Designing a nanobody against a bacterial DUF1186 domain-containing protein

Target sequence: MADNKDQNTEQKSNLPALTKQVMELVLSGSLGHAEQAFADAADQYGDLAVVEVLNAIPPQVTALHLAGFDGGKMSLATLLVPPKAWADSLAFIAATWSDDQIEDDPERIAESLFAHIHGVVFSTDDAERRRELLLEASATDWGATAFAILFSMAPKEILEVAGEIVIKGPYVTGVTSSDNDVVPLAIELAQANEDGWDRSLFELFPDFRHSADLADAEYSDDPDEEPTMLQRSTKELLYRLRKQVPSTRSAPRSSTRRSLGTGIFS

Starting nanobody sequence: QVQLQESGGGLVQPGGSLRLSCAASGDISRFFRMGWYRQSPGKQRELVATIFIVGLRFHVYSVKGRFTISRENAKNAWYLQMNSLKPEDTGVYYCHAKSYDLRRSWGQGTQVTVSS

Structure prediction before any mutation:
Amino acid sequence: MADNKDQNTEQKSNLPALTKQVMELVLSGSLGHAEQAFADAADQYGDLAVVEVLNAIPPQVTALHLAGFDGGKMSLATLLVPPKAWADSLAFIAATWSDDQIEDDPERIAESLFAHIHGVVFSTDDAERRRELLLEASATDWGATAFAILFSMAPKEILEVAGEIVIKGPYVTGVTSSDNDVVPLAIELAQANEDGWDRSLFELFPDFRHSADLADAEYSDDPDEEPTMLQRSTKELLYRLRKQVPSTRSAPRSSTRRSLGTGIFS
Amino acid sequence: QVQLQESGGGLVQPGGSLRLSCAASGDISRFFRMGWYRQSPGKQRELVATIFIVGLRFHVYSVKGRFTISRENAKNAWYLQMNSLKPEDTGVYYCHAKSYDLRRSWGQGTQVTVSS
Repeated sequence: MADNKDQNTEQKSNLPALTKQVMELVLSGSLGHAEQAFADAADQYGDLAVVEVLNAIPPQVTALHLAGFDGGKMSLATLLVPPKAWADSLAFIAATWSDDQIEDDPERIAESLFAHIHGVVFSTDDAERRRELLLEASATDWGATAFAILFSMAPKEILEVAGEIVIKGPYVTGVTSSDNDVVPLAIELAQANEDGWDRSLFELFPDFRHSADLADAEYSDDPDEEPTMLQRSTKELLYRLRKQVPSTRSAPRSSTRRSLGTGIFS
Repeated sequence: QVQLQESGGGLVQPGGSLRLSCAASGDISRFFRMGWYRQSPGKQRELVATIFIVGLRFHVYSVKGRFTISRENAKNAWYLQMNSLKPEDTGVYYCHAKSYDLRRSWGQGTQVTVSS
């Protein structure tokens, strides 16, 4: 227990070597050893050293580790990953999906993505950390599609959440008839970033994107009549996320922050 | 830049009715949702009702069954039918819209006074 962690401040100059070690372990598939390296670094240098390594590894590597590590086990990387580093990694999960995998079992892929995102967000009972994770993820170019994939498995519940968010605002805690784990995730997303929540709805339900012609044709004046909503299929959303995977060239681009200014969901 | 203009406010006795109108200066198909907010004396502005362009409608609990939001695409307008008015409904009513580019538009407000 009584280690000399303060004496190891000078060894933080070895963070590049630790970062390289972690990257090699993750790329070789040795995710348990990568977690042990994080634990050893936390013991020797403190949790901030782990945070610095997680900030330094490329988002492709972050995705491999966080999405691939056994969700039933404690992951120090999951507990300590900076929200932006995690958010930047999300699209790269889709880079590994082949057409055959998407065509064969799109629901299994969506369930795996749900387990990952839900697991990271709810790894903590700190509401401020959950808010920061959701804010950063929903601010990315791919966040709306990533969340829409999760929501595509429970569209009726998502429409109920949409109503509850509008009606109750910050006091919403759930929907009356559902214990689906997607519901608390959707509620926390909407509270963290209303615009990101709206963009996810646009991705899931293309009718929100339709022109005045559609709106004229199908509107009912009867307040008791509910409209029939077309949704994008889970399969279509998986293809859409994969198309949003960033180029493997990692040059900084100031214009990337403004890529959403084209008028479609921006 | 689409502009929003409310009309239909006024003084009414408890139990009475009013119909508020919001006229948009342009095509409302650019908005994915439109709504009404109100600000009562001494309180913050609060949502009353929302209608999405696709026709889904939501009303806050305190007005459900008494108020009905609707829209009329051909006139670039949406409405709030307010029945069984109570003194607690007194306030300035604002129409509101949020576009697909996530910009918000507000009207200037219309006064509704419910007084015996």

The target site combines a hydrophobic patch (V166, I167, F202, F208), an acidic helical stretch (E194, D195, D198) and a loop around Y219. Residues are numbered sequentially along each chain, not by an antibody scheme. All structures and binding effects here are computed, so experiments might show something different. Each step makes substitutions in the baseline, the best binder so far.

Binder F32 in CDR1 rests on target D198 and F202, while binder G55 in CDR2 grazes target Y219 and P227. Does F32Y with G55D sacrifice binding strength? Yes, predicted strength falls, and the baseline stays. The variant has no reliable pose, so either the added hydroxyl or the new charge near an acidic loop could be responsible.

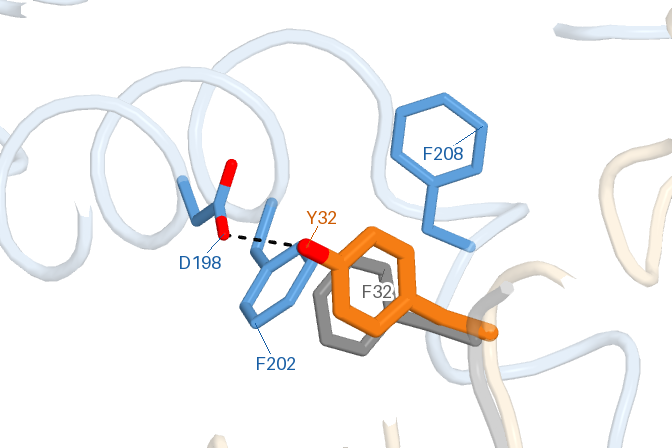
F32Y is shown with the old side chain in gray, the new one in orange, and target D198, F202 and F208 in blue. Throughout, dashed lines are the polar contacts of just the one model drawn; some don't hold up in repeat predictions, and the text doesn't count them.

Binder L56 in CDR2 lies against target P227. Does L56N, with F32L at the contact with target D198 and F202, make the binder stick better? No, predicted binding worsens, and both are dropped. The binder cannot be placed with confidence, perhaps because both substitutions remove nonpolar surface.

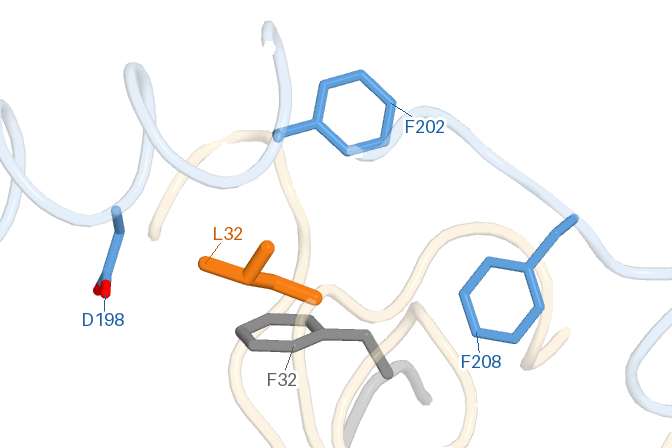
F32L is shown beside target D198, F202 and F208.

Binder R33 in CDR1 forms salt bridges with target E194 and D198, and binder L102 in CDR3 touches target D195, R199 and F202. Is R33Q with L102I a downgrade? Yes, it is a predicted downgrade and is not kept. No dependable pose emerges. Losing a charge beside the acidic helix is a plausible cause, but so is isoleucine's different branching.

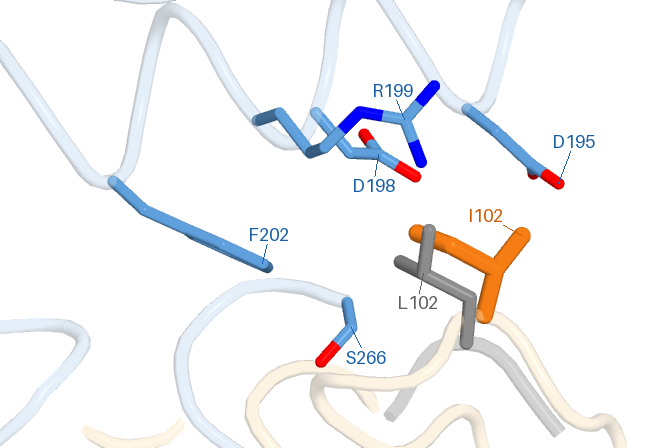
L102I is laid onto the baseline pose near target D195, D198, R199, F202 and S266.

In the binder's CDR3, K98 pairs with target D195 and D198, while D101 has no steady partner. Is binding weaker or stronger with K98L and D101A? It is predicted to be weaker, so the baseline stands. The pose is uncertain, and the lysine's lost salt bridges are the likelier explanation, although neither substitution is tested alone.

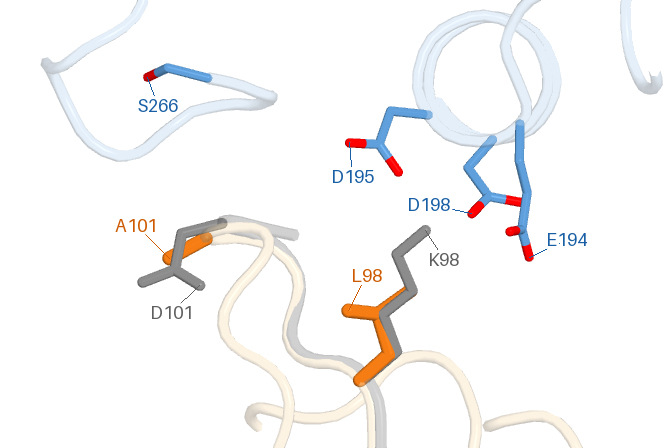
K98L and D101A are laid onto the baseline pose near target E194, D195, D198 and S266.

Binder I53 in CDR2 just brushes target F208. Binder Y100 in CDR3 contacts target F202, F208 and R209 and hydrogen-bonds to the F208 backbone. Does I53N with Y100L sacrifice strength? No, predicted strength improves greatly, and this becomes the baseline.

Binder N53 now hydrogen-bonds to target S211 and the F208 backbone, while the smaller L100 leans on target R209. The pose shifts: binder Y37 reaches target I167 as binder F58 leaves it, and binder F52 trades target V166 for A162. The amide may satisfy polar groups that isoleucine cannot, but the credit belongs to the pair.

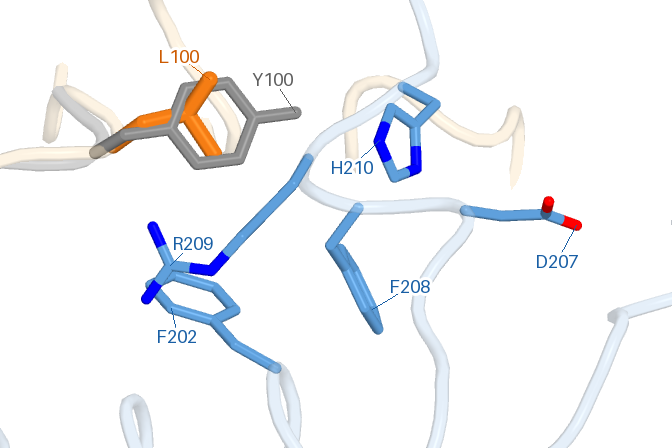
Y100L is shown among target F202, D207, F208, R209 and H210.

Binder F32 now touches target D198, F202 and F208, and binder F52 in CDR2 touches target A162 and F208. Does F32I with F52I make the binder stick better? No, predicted binding is much worse, and neither is kept. There is no trustworthy pose. Isoleucines probably cannot cover the hydrophobic patch as the flat rings do.

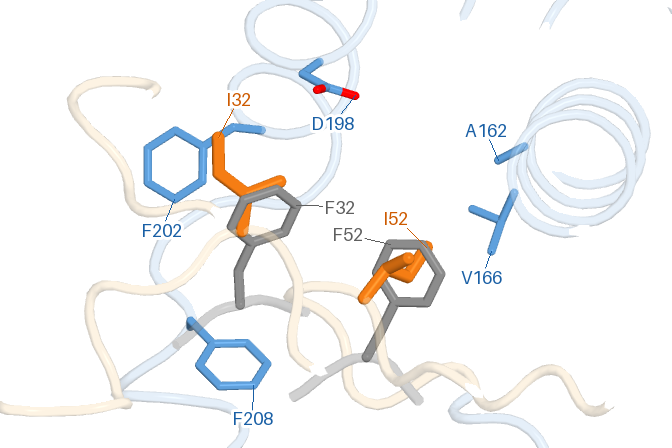
F32I and F52I are shown with target A162, V166, D198, F202 and F208.

Is F52W alone, which enlarges the ring lying on target A162 and F208, a downgrade? No, it is a predicted upgrade and joins the baseline. The tryptophan keeps both contacts and adds target V166, while binder F58 takes target I167 back from binder Y37. The broader indole seems to fill this nonpolar surface more completely.

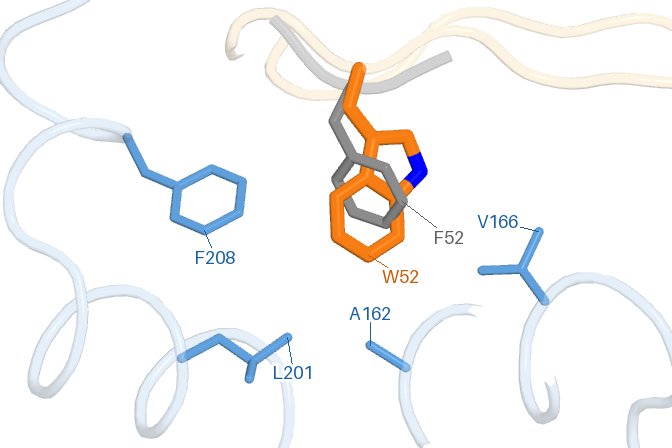
F52W is shown with target A162, V166, L201 and F208.

Binder L56 sits on target E226 and P227, and binder L102 on target D195, R199 and F202. Is binding weaker or stronger with L56G and L102R? It is computed to be far weaker, and the pair is discarded. The binder adopts a different pose, with G56 making a backbone hydrogen bond to target F122 and R102 a salt bridge to target E111. One or both leucines may help hold the binder at its usual site.

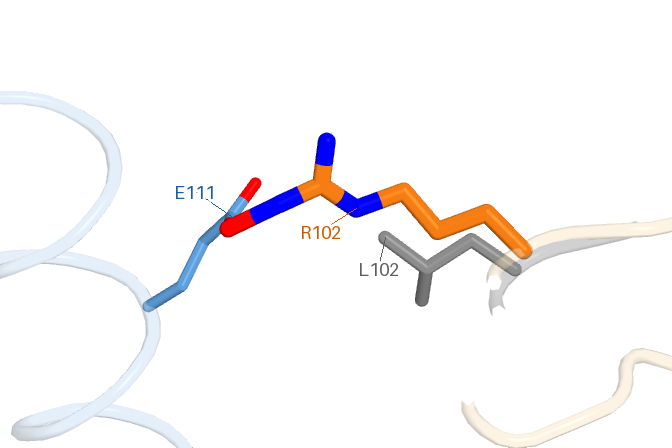
L102R is shown near target E111, with the old binder laid onto the new pose.

Binder V54 in CDR2 nestles against target D207, F208 and M229. Does V54H, with L102I at the contact with target D195, R199 and F202, sacrifice strength? Yes, the predicted loss is large, and the baseline stays. No pose is dependable. Histidine may be too bulky or polar here, though L102I also appears in an earlier losing pair.

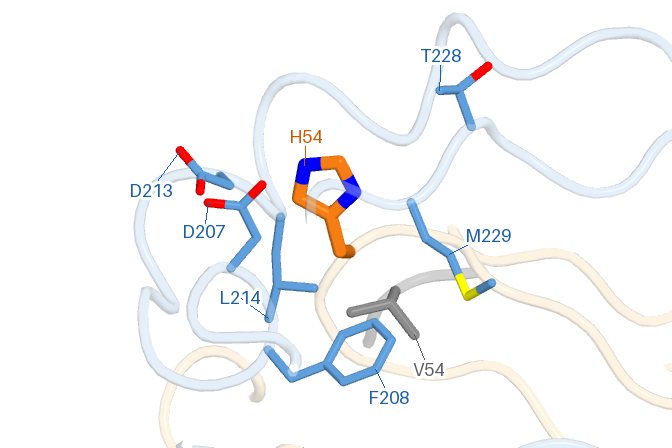
V54H is shown with target D207, F208, D213, L214, T228 and M229.

V54A trims the side chain touching target D207, F208 and M229, and F32Y adds a hydroxyl to the ring on target D198, F202 and F208. Does the binder stick better? No, predicted binding is far worse, and both are dropped. The placement is uncertain, but alanine could leave a gap that valine fills.

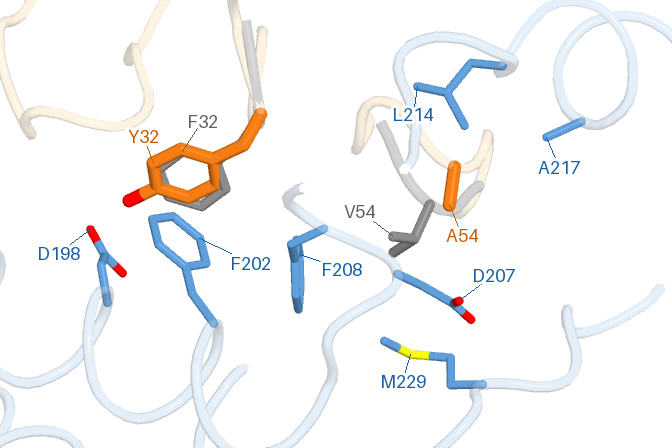
V54A and F32Y are laid onto the baseline pose near target D198, F202, D207, F208 and M229.

Binder H59 in CDR2 has no steady contact, and binder L100 lies on target F202, F208 and R209 in this baseline. Is H59F with L100F a downgrade? No, the prediction is essentially a lateral move, and the baseline is unchanged. Binder F59 only skims target I167, and binder F100 meets the same residues as leucine, suggesting that a ring adds little here.

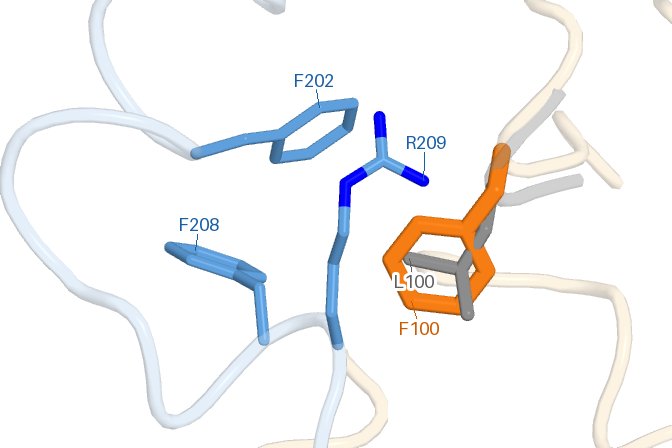
L100F is shown with target F202, F208 and R209.

Binder R104 in CDR3 forms salt bridges with target E194 and D195. Is binding weaker or stronger with R104A plus F32Y, at the contact with target D198, F202 and F208? It is predicted to be far weaker, so neither is kept. Without a reliable pose, contacts cannot separate the lost charge from the altered ring.

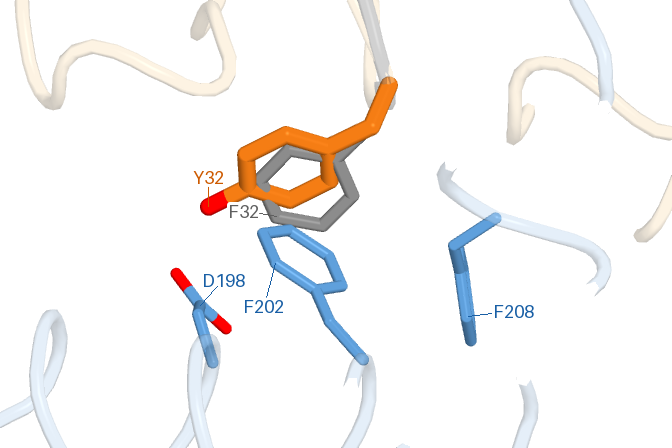
F32Y is laid onto the baseline pose near target D198, F202 and F208.

F32D replaces the ring on target D198, F202 and F208 with an acid, and V54T makes the contact with target D207, F208 and M229 more polar. Does this sacrifice strength? Yes, predicted strength drops sharply, and the baseline holds. No convincing pose is found. Repulsion from target D198 and the cost of burying polar groups may both contribute.

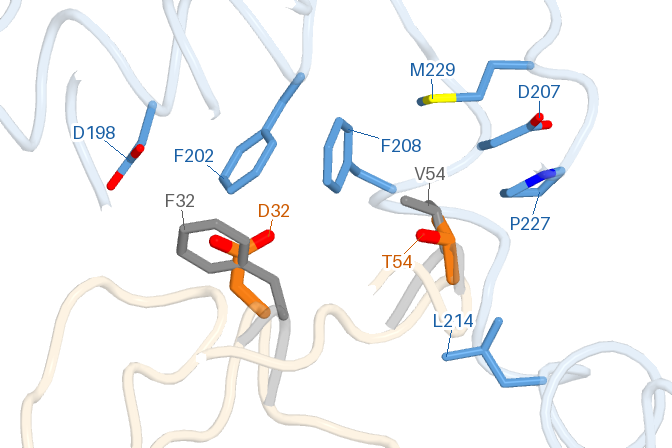
V54T and F32D are laid onto the baseline pose near target D198, F202, D207, F208 and M229.

Binder L56 contacts target E226 and P227, and binder K98 now bridges target E194, D195 and D198. Does L56D with K98I make the binder stick better? No, modelled binding is much worse, and the pair is dropped. The pose is unresolved, but both substitutions make the binder more negative, which probably suits this acidic site poorly.

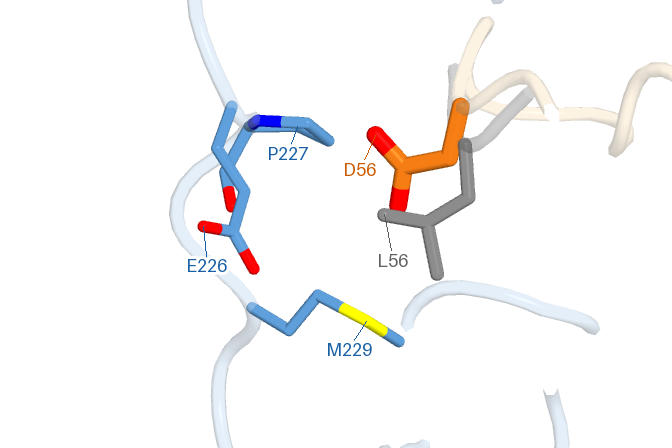
L56D is laid onto the baseline pose near target E226, P227 and M229.

Is F32Y by itself, at the contact with target D198, F202 and F208, a downgrade? Yes, it is a predicted downgrade, and phenylalanine stays. Tyrosine keeps those contacts and even hydrogen-bonds to target D198, but that bond may not repay the cost of stripping water from the polar groups. The larger losses when V54A or R104A accompanies it suggest that those substitutions do additional harm.

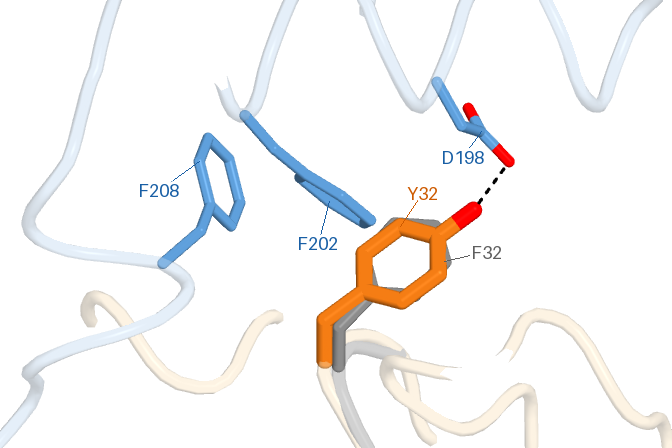
F32Y is shown beside target D198, F202 and F208.

Binder S29 in CDR1 makes no steady target contact. Is binding weaker or stronger with S29M? Neither, as predicted binding is about the same, and the baseline stays. Methionine reaches target A212. Binder F58 and Y61 gain contacts with target V166 and I167 respectively, while binder T50 loses target V166. These changes apparently amount to little.

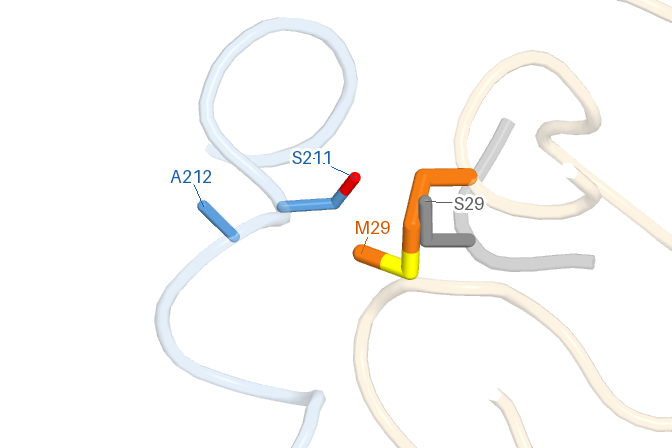
S29M is shown with target S211 and A212.

S29M again replaces the uninvolved serine, now alongside R104H, which replaces the arginine paired with target E194 and D195. Does this sacrifice strength? No, predicted strength improves, and both enter the baseline. Binder M29 touches target A212, and binder H104 has no steady contact. Binder R57 gains a hydrogen bond to the backbone of target D222, and binder T50 loses target V166.

Since S29M alone changes little, R104H appears to make the difference, at least with methionine present. The contacts do not clearly explain why. Simply removing arginine is an unlikely reason, because R104A seems harmful alongside F32Y.

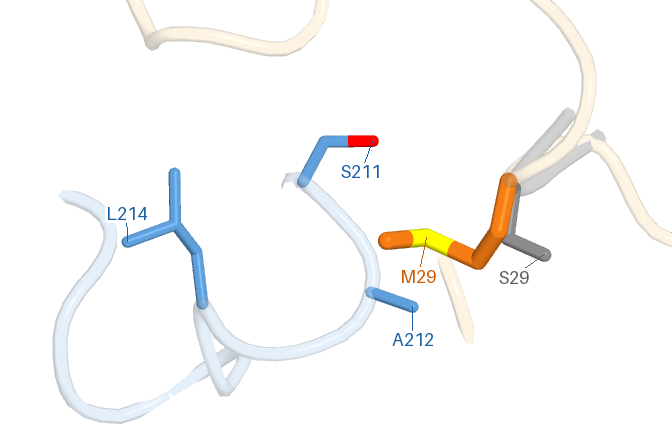
S29M is shown with target S211, A212 and L214.

The best design overall carries S29M, F52W, I53N, Y100L and R104H. It has a confidently modelled interface and is predicted to bind far better than the start.

Final sequence: QVQLQESGGGLVQPGGSLRLSCAASGDIMRFFRMGWYRQSPGKQRELVATIWNVGLRFHVYSVKGRFTISRENAKNAWYLQMNSLKPEDTGVYYCHAKSLDLRHSWGQGTQVTVSS

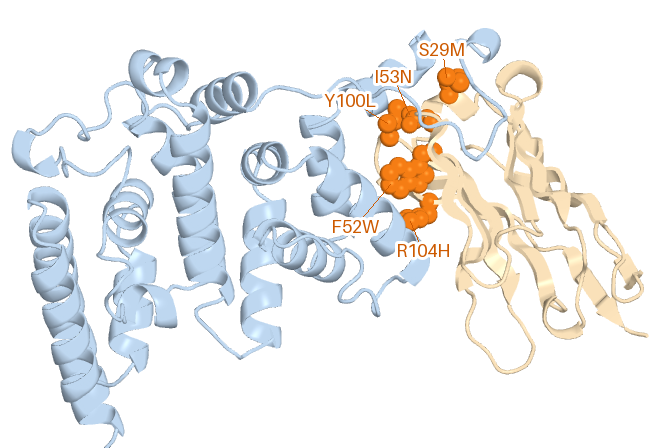
The final complex shows the target in pale blue and the binder in pale orange, with side chains that differ from the start as orange spheres.

The predictions favor a binder that covers the target's hydrophobic patch with phenylalanine at 32, tryptophan at 52 and compact valine at 54. They favor asparagine at 53, bonding to target S211 and the F208 backbone, together with leucine at 100, where phenylalanine also seems tolerated. Methionine at 29 with histidine at 104 adds a further predicted gain.

They also favor keeping binder K98 and R33 against the acidic helix and leucines at 56 and 102, although that evidence comes from paired substitutions. Binder R57, R71 and N73 contact the region around target D216 and Y219, but are never varied. The changes to avoid are those that accompany predicted losses: shrinking the central hydrophobic side chains or making them polar, removing the positive charge at 33 or 98, and adding acids near this already acidic surface.